The binder covers a mostly helical surface of a VRR-NUC domain-containing protein from Burkholderia. Two helices present charged and nonpolar side chains, bordered by a strand and loops that include the protein's C-terminal end.

Target sequence: MKKLSTLEHEIEDRLVLGLARAGHLCLKFISPGFPGVPDRIVLTADGRVFFIECKAPNMPLRRTQPAVLGLLRKMGHRVEVIDTFAQVEQILAEVCA

Starting antibody Fv: VH: EVQLVQSGAEVKKPGASVKVSCKASGYSSRIPYTHWVRQAPGQGLEWMGRININNGKTNYAQKFQGRVTMTRDTSISTAYMELSRLRSDDTAVYYCARGIMLYWGQGTLVTVSS VL: QSVLTQPPSVSEAPRQRVTISCSGSSSNTDGFNVHWYQQLPGKAPKLLIYYEDFRPAGVSDRFSGSKSGTSASLAISGLQSEDEADYYCAATDKIRKTTVFGGGTKLTVL

Predicted starting complex, target first:
């Protein structure tokens, strides 16, 4: 059975590679001085922008993340939290070339 | 989670048109593309085109340019494919599929005979 | 328009491994995404492999995909009788937004 940290990495890797294959950018999102931002920002070829946080299956968000993700959603940004390969499939179906 | 239900089988004469519907249910609102794929008896799959259900833009396979029209009605989550000037070799099962063709309808048999 | 070539049929014994090839011209394989579909007799197609080598949730790890140059392959290991089906590759042009299917391969498990 794979470790949960390995599985989280595999989920994120498929997301990044699948989005790249579909013609989009899935960039590491880093905000120095403002912790708790989502791991990834997605820029689609047709101009949509949204955020994704990847977790190991069934793992909770870290304590600072719920507040930040909530803030982003209240501002009107799409924020997804994913922890399964099926959720990666759904995102790729939504943004396919 | 996502289900695609197509309209029932049709029998048409050469020269007529047919319009097949594909109704989506479940959590598919963010998936923009519906594809149409047909399969003649004993033959392989043949991609006909796709429609972006959000903005109505279409991409058709060259073979069907001028004969196929794909539309949608977002109020009832339904996509349509209309094929005109039917010939006997248009007899096939017509499928709808969404996204990267992850979700497929059950197929609609269209029979064209005199 | 583009053409994808698959062998019309392949066969292999139970528990063995088989590969199904999918070949196109250079215009078909650069800038294209390749997916694989399984069609059981009398059923609608089912996505088996997407974006060259990803398996959808619920698809056995006996199925794997690869892409090299102008061709792609589907491999099936540990063959079982329920694997008897038609298999199709599809290539999607990221620029033109069009898709073409290969001619399909009938797999027989003997």
């Amino acid at each position: 059975m794979k470790k949960l940290s390995t599985l989280e990495h595999e989920i994120e890797d498929r997301l990044v590679l699948g989005l790249a294959r579909a013609g989009h950018l899935c960039l590491k999102f880093i905000s120095p001085g403002f912790p708790g931002v989502p791991d990834r920002i997605v820029l689609t070829a047709d101009g949509r922008v949204f955020f994704i946080e990847c977790k190991a299956p069934n793992m909770p968000l870290r304590r600072t993340q719920p507040a930040v993700l909530g803030l982003l959603r209240k501002m009107g940004h799409r924020v997804e939290v994913i922890d399964t390969f099926a959720q990666v499939e759904q995102i790729l179906a939504e943004v396919c070339a | 989670e996502v289900q695609l239900v197509q309209s029932g089988a049709e029998v048409k004469k050469p020269g007529a048109s047919v319009k097949v519907s594909c109704k989506a249910s479940g959590y598919s609102s963010r998936i923009p593309y519906t594809h149409w794929v047909r399969q003649a008896p004993g033959q392989g799959l043949e991609w006909m085109g796709r429609i972006n259900i959000n903005n109505g833009k279409t991409n058709y396979a060259q073979k069907f340019q001028g004969r196929v029209t794909m539309t949608r009605d977002t109020s009832i989550s339904t996509a349509y494919m209309e094929l005109s000037r039917l010939r006997s070799d248009d007899t096939a099962v017509y499928y709808c599929a969404r996204g990267i063709m992850l979700y497929w309808g059950q197929g609609t048999l269209v029979t064209v005979s005199s | 328009q583009s053409v994808l070539t698959q062998p019309p049929s392949v066969s292999e014994a139970p528990r063995q491994r088989v590969t199904i090839s999918c070949s196109g011209s250079s215009s078909n394989t650069d800038g294209f995404n390749v997916h694989w579909y399984q069609q059981l007799p009398g059923k609608a197609p089912k996505l088996l492999i997407y974006y060259e080598d990803f398996r959808p949730a619920g698809v056995s790890d006996r199925f794997s995909g690869s892409k090299s140059g102008t061709s792609a392959s589907l491999a099936i290991s540990g063959l079982q009788s329920e694997d008897e089906a038609d298999y199709y590759c599809a290539a999607t042009d990221k620029i033109r937004k069009t898709t073409v299917f290969g001619g399909g391969t009938k797999l027989t498990v003997l």

Heavy- and light-chain residues carry the prefixes H: and L:, and target residues have none. Numbering runs sequentially along each chain. All structures and binding effects described here are computed, not measured. Each design is made from, and compared with, the best one so far, called the parent.

## Design 1

What does L:F54V, in CDR-L2, do to the complex?

Result: It is predicted to destabilize the complex greatly. The parent's phenylalanine lies across R14, L17, G18 and R21, while the variant cannot be placed reliably. Valine is also hydrophobic, but probably too short to span this helical face.

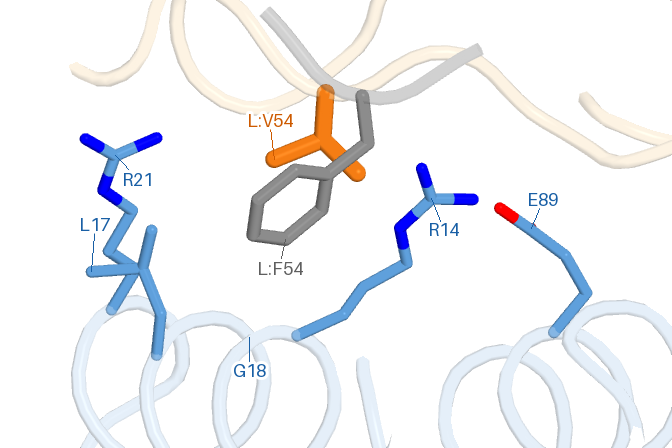
L:F54V near R14, L17, G18 and R21, with the old side chain gray, the new one orange and target residues blue. These views use one predicted model apiece and draw its polar contacts as dashes; a bond that most other predictions lack is treated as absent in the text.

## Design 2

How does a small polar residue, L:F54S, fare here?

Result: Again there is a large predicted loss, with no dependable binding pose. Glycine has no side chain, so G18 plausibly leaves a shallow hollow that a ring can cover and serine cannot.

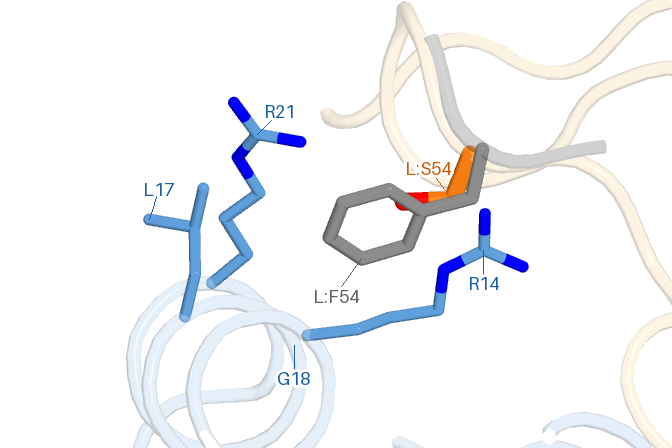
L:F54S laid onto the parent's pose, beside R14, L17, G18 and R21.

## Design 3

What follows from removing one methyl group with H:I31V in CDR-H1?

Result: The modelled interface deteriorates. Isoleucine touches A93 and E94, whereas valine reaches only E94. The extra carbon seems to provide useful nonpolar contact with the alanine.

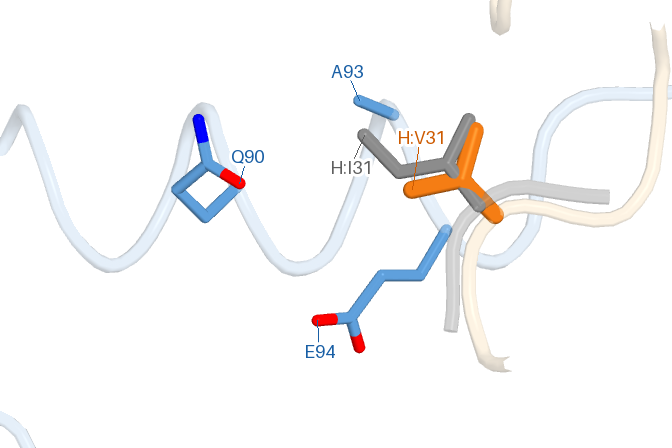
H:I31V with Q90, A93 and E94.

## Design 4

What is the effect of the framework substitution L:Y50D?

Result: It is predicted to be strongly deleterious. Tyrosine rests against E89 and L92, and the variant has no trustworthy pose. Aspartate removes the ring and would bring a negative charge near E89, both likely costs.

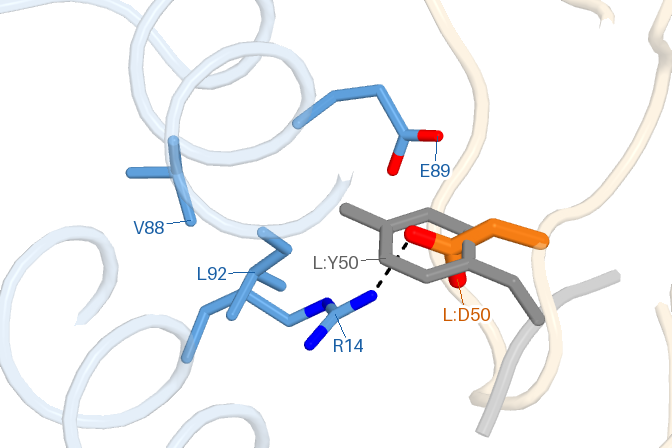
L:Y50D with R14, V88, E89 and L92.

## Design 5

How do H:R30K + L:Y51R, in CDR-H1 and CDR-L2, behave together?

Result: This design is expected to be a far weaker binder, and its placement is uncertain. In the parent, H:R30 forms a salt bridge with E80 and touches R78 and E94. L:Y51 contacts R21, A22 and L92, and its backbone hydrogen-bonds to R21. Lysine changes the geometry of the charge, while the new arginine might repel R21, but their effects cannot be separated.

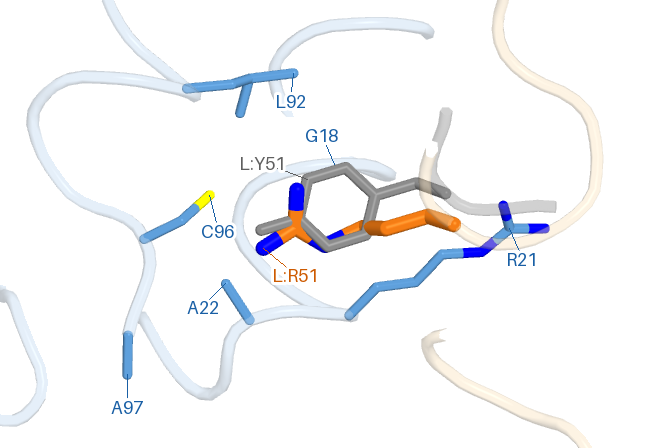
L:Y51R, one of the two substitutions, with G18, R21, A22 and L92.

## Design 6

What happens with L:P56Y in CDR-L2?

Result: It is predicted to destabilize the complex. Proline only grazes E89, and tyrosine makes fuller contact. However, the backbone hydrogen bond from L:R55 to R14 disappears, as does the contact of H:R30 with E94. Accommodating the ring may shift the binder away from these interactions.

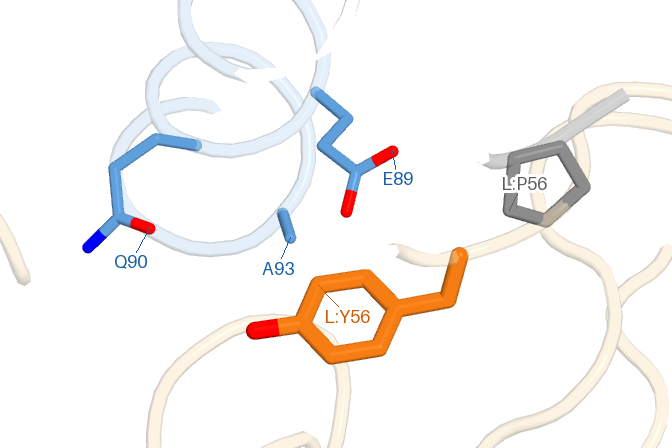
L:P56Y with E89, Q90 and A93.

## Design 7

And the next position along, with L:A57H?

Result: The outcome is a predicted loss. Histidine keeps alanine's contact with A86 and its backbone hydrogen bond to E89, and H:I100 gains a backbone hydrogen bond with A93. Yet H:P32 leaves E94, L:Y51 leaves L92, and the L:R55 bond to R14 breaks. The added bulk appears to disturb the wider fit.

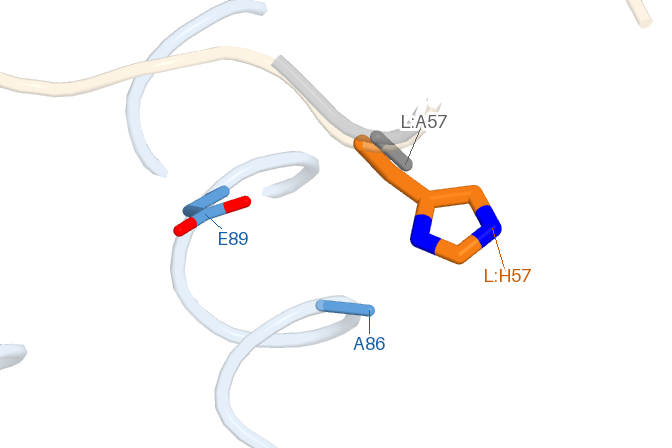
L:A57H with A86 and E89, the parent laid onto the new pose.

## Design 8

What does swapping a ring for a branched chain, H:Y33I, do in CDR-H1?

Result: The modelled interface improves, and this design becomes the parent. Both residues touch C96, so the visible differences lie elsewhere. H:Y27 now contacts Q90 and hydrogen-bonds to E94, while H:R30 trades its packing against R78 and E94 for a salt bridge with E94. The smaller residue may let the loop settle more favorably.

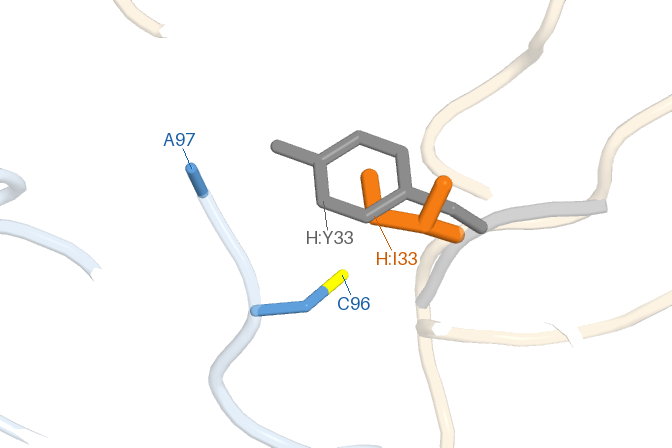
H:Y33I with C96 and A97.

## Design 9

What about the reverse kind of swap, H:I100F, in CDR-H3?

Result: It is predicted to be beneficial and is carried forward with H:Y33I. In this parent, isoleucine touches A93, while phenylalanine reaches both L92 and A93. Covering more of this nonpolar patch apparently outweighs the lost contact between H:L102 and A93.

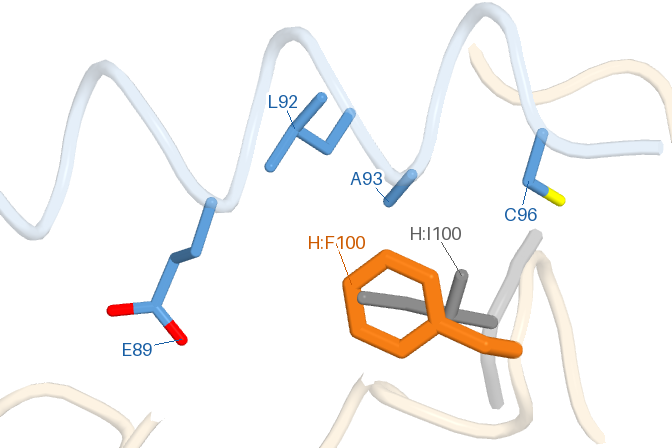
H:I100F with E89, L92, A93 and C96.

## Design 10

How does L:N33Y in CDR-L1 compare?

Result: It is predicted to be neutral, so the parent stays. Asparagine's hydrogen bond to the R21 backbone gives way to tyrosine lying against that residue. H:I31 and H:L102 gain contacts, but H:I33 and L:Y51 lose some, and the salt bridge from L:E52 to R21 breaks. These changes seem to cancel.

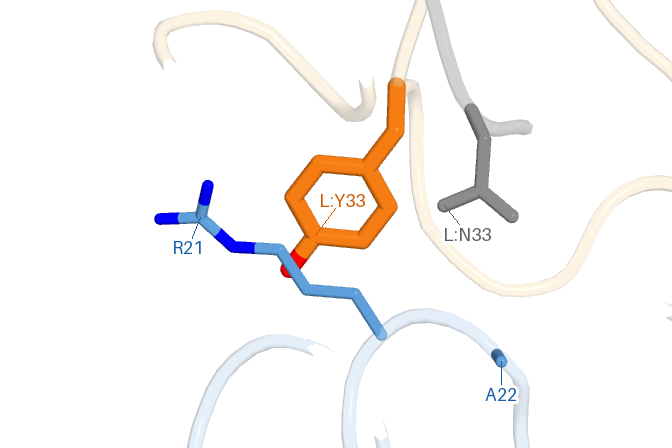
L:N33Y with R21 and A22.

## Design 11

What comes of H:Y27S + L:F54D, in CDR-H1 and CDR-L2?

Result: The pair is predicted to be deleterious. Aspartate forms salt bridges with R14 and R21 but gives up the ring's contacts with L17 and G18. Serine hydrogen-bonds to Q90 through its backbone, but loses tyrosine's packing on Q90 and its bond to E94. The new charge pairs do not appear to repay these losses, though neither substitution is tested alone.

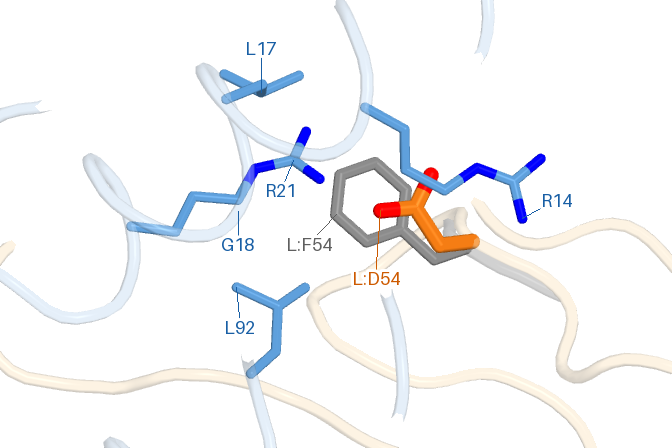
L:F54D, one of the two substitutions, with R14, L17, G18, R21 and L92.

## Design 12

What is the effect of removing a hydroxyl with L:Y50F?

Result: The variant is expected to be a weaker binder. Both rings rest against E89, so the contacts do not explain the difference. Together with Design 4, this suggests that both the ring and its hydroxyl matter.

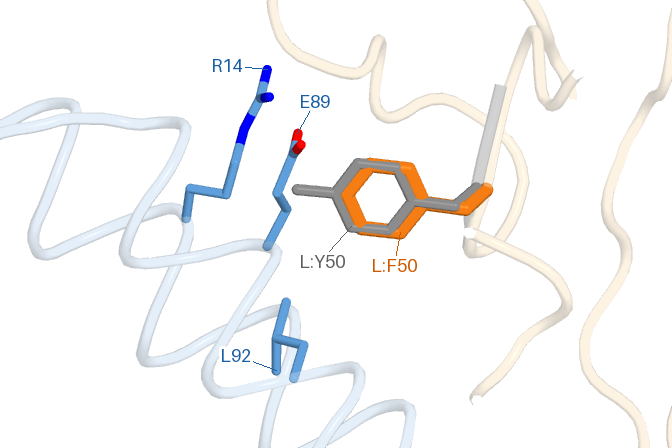
L:Y50F with R14, E89 and L92.

## Design 13

How does the light-chain pair L:N33A + L:F54E fare?

Result: The modelled interface deteriorates sharply, leaving no reliable pose. Alanine cannot make asparagine's hydrogen bond to the R21 backbone, and glutamate removes the ring from the R14–R21 helix. Loss of the ring would fit the earlier designs, but either substitution could contribute.

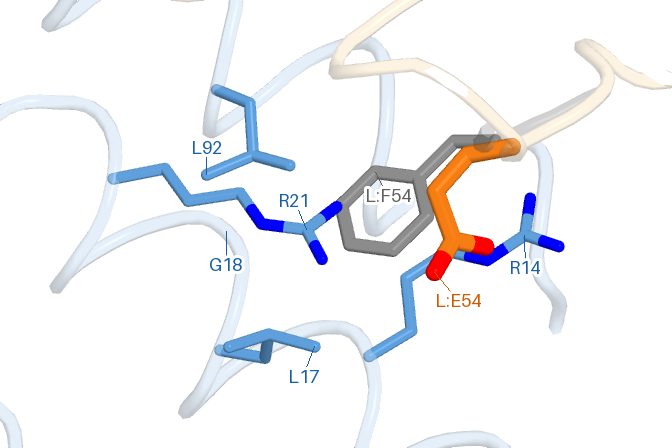
L:F54E, one of the two substitutions, laid onto the parent's pose beside R14, L17, G18 and R21.

## Design 14

What do L:E52Q + L:P56A do within CDR-L2?

Result: They give a predicted gain, and both enter the parent. Glutamine only brushes R21, where glutamate made a salt bridge, and alanine, like proline, scarcely meets E89. These contacts do not explain the gain, and neither substitution can be credited alone. L:D53 still pairs with R21, which may make a second acid dispensable.

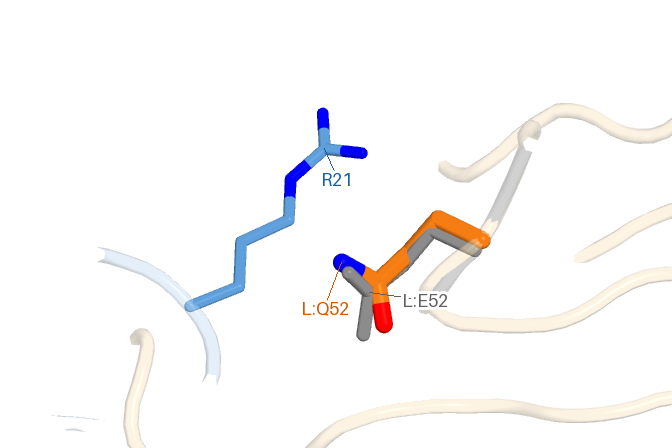
L:E52Q, one of the two substitutions, with R21.

## Design 15

What does introducing a proline, L:K94P, do in CDR-L3?

Result: Predicted binding is essentially unchanged, and lysine is kept. In this parent it hydrogen-bonds to the R21 backbone, whereas proline makes no lasting target contact. That bond therefore seems to contribute little.

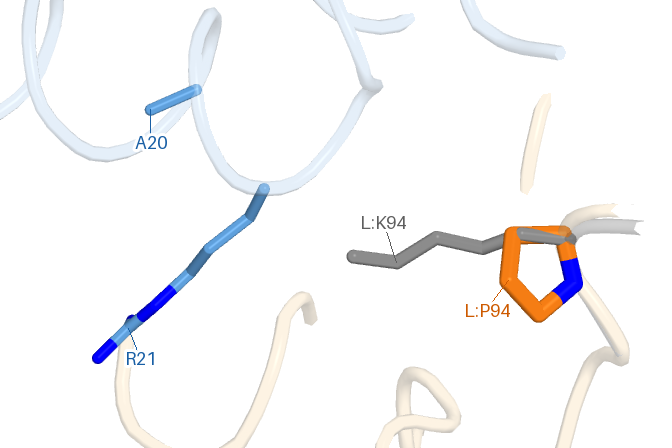
L:K94P with A20 and R21.

## What the target wants

The best design overall is Design 14, carrying H:Y33I + H:I100F + L:E52Q + L:P56A. It has a confidently modelled interface and is expected to be a much stronger binder than the start.

Final sequence: VH: EVQLVQSGAEVKKPGASVKVSCKASGYSSRIPITHWVRQAPGQGLEWMGRININNGKTNYAQKFQGRVTMTRDTSISTAYMELSRLRSDDTAVYYCARGFMLYWGQGTLVTVSS VL: QSVLTQPPSVSEAPRQRVTISCSGSSSNTDGFNVHWYQQLPGKAPKLLIYYQDFRAAGVSDRFSGSKSGTSASLAISGLQSEDEADYYCAATDKIRKTTVFGGGTKLTVL

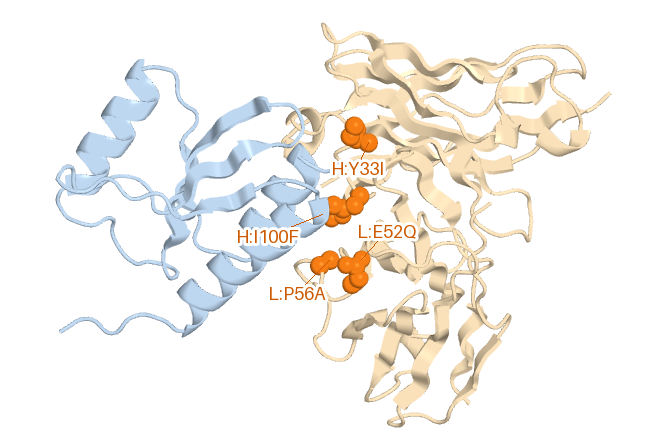
The final complex, with the target pale blue, the binder pale orange and the side chains that differ from the start as orange spheres.

The predictions favor aromatic residues against both helices: L:F54 across R14, L17, G18 and R21, L:Y50 with its hydroxyl beside E89, and H:F100 over L92 and A93. They prefer isoleucine to valine at H:31, against A93, and to tyrosine at H:33, against C96.

The best model also retains L:Y51 against R21, A22 and L92, H:Y27 at Q90 and E94, and salt bridges from H:R30 to E80 and E94 and from L:D53 to R21. Their individual contributions are untested. L:33 and L:94 tolerate the single substitutions tried, and neutral L:Q52 is favored in combination with L:A56.

The predictions argue against small or acidic replacements for the rings at L:50 and L:54. They also disfavor bulky residues at L:56 and L:57, where small side chains preserve the neighboring backbone hydrogen bond from L:R55 to R14.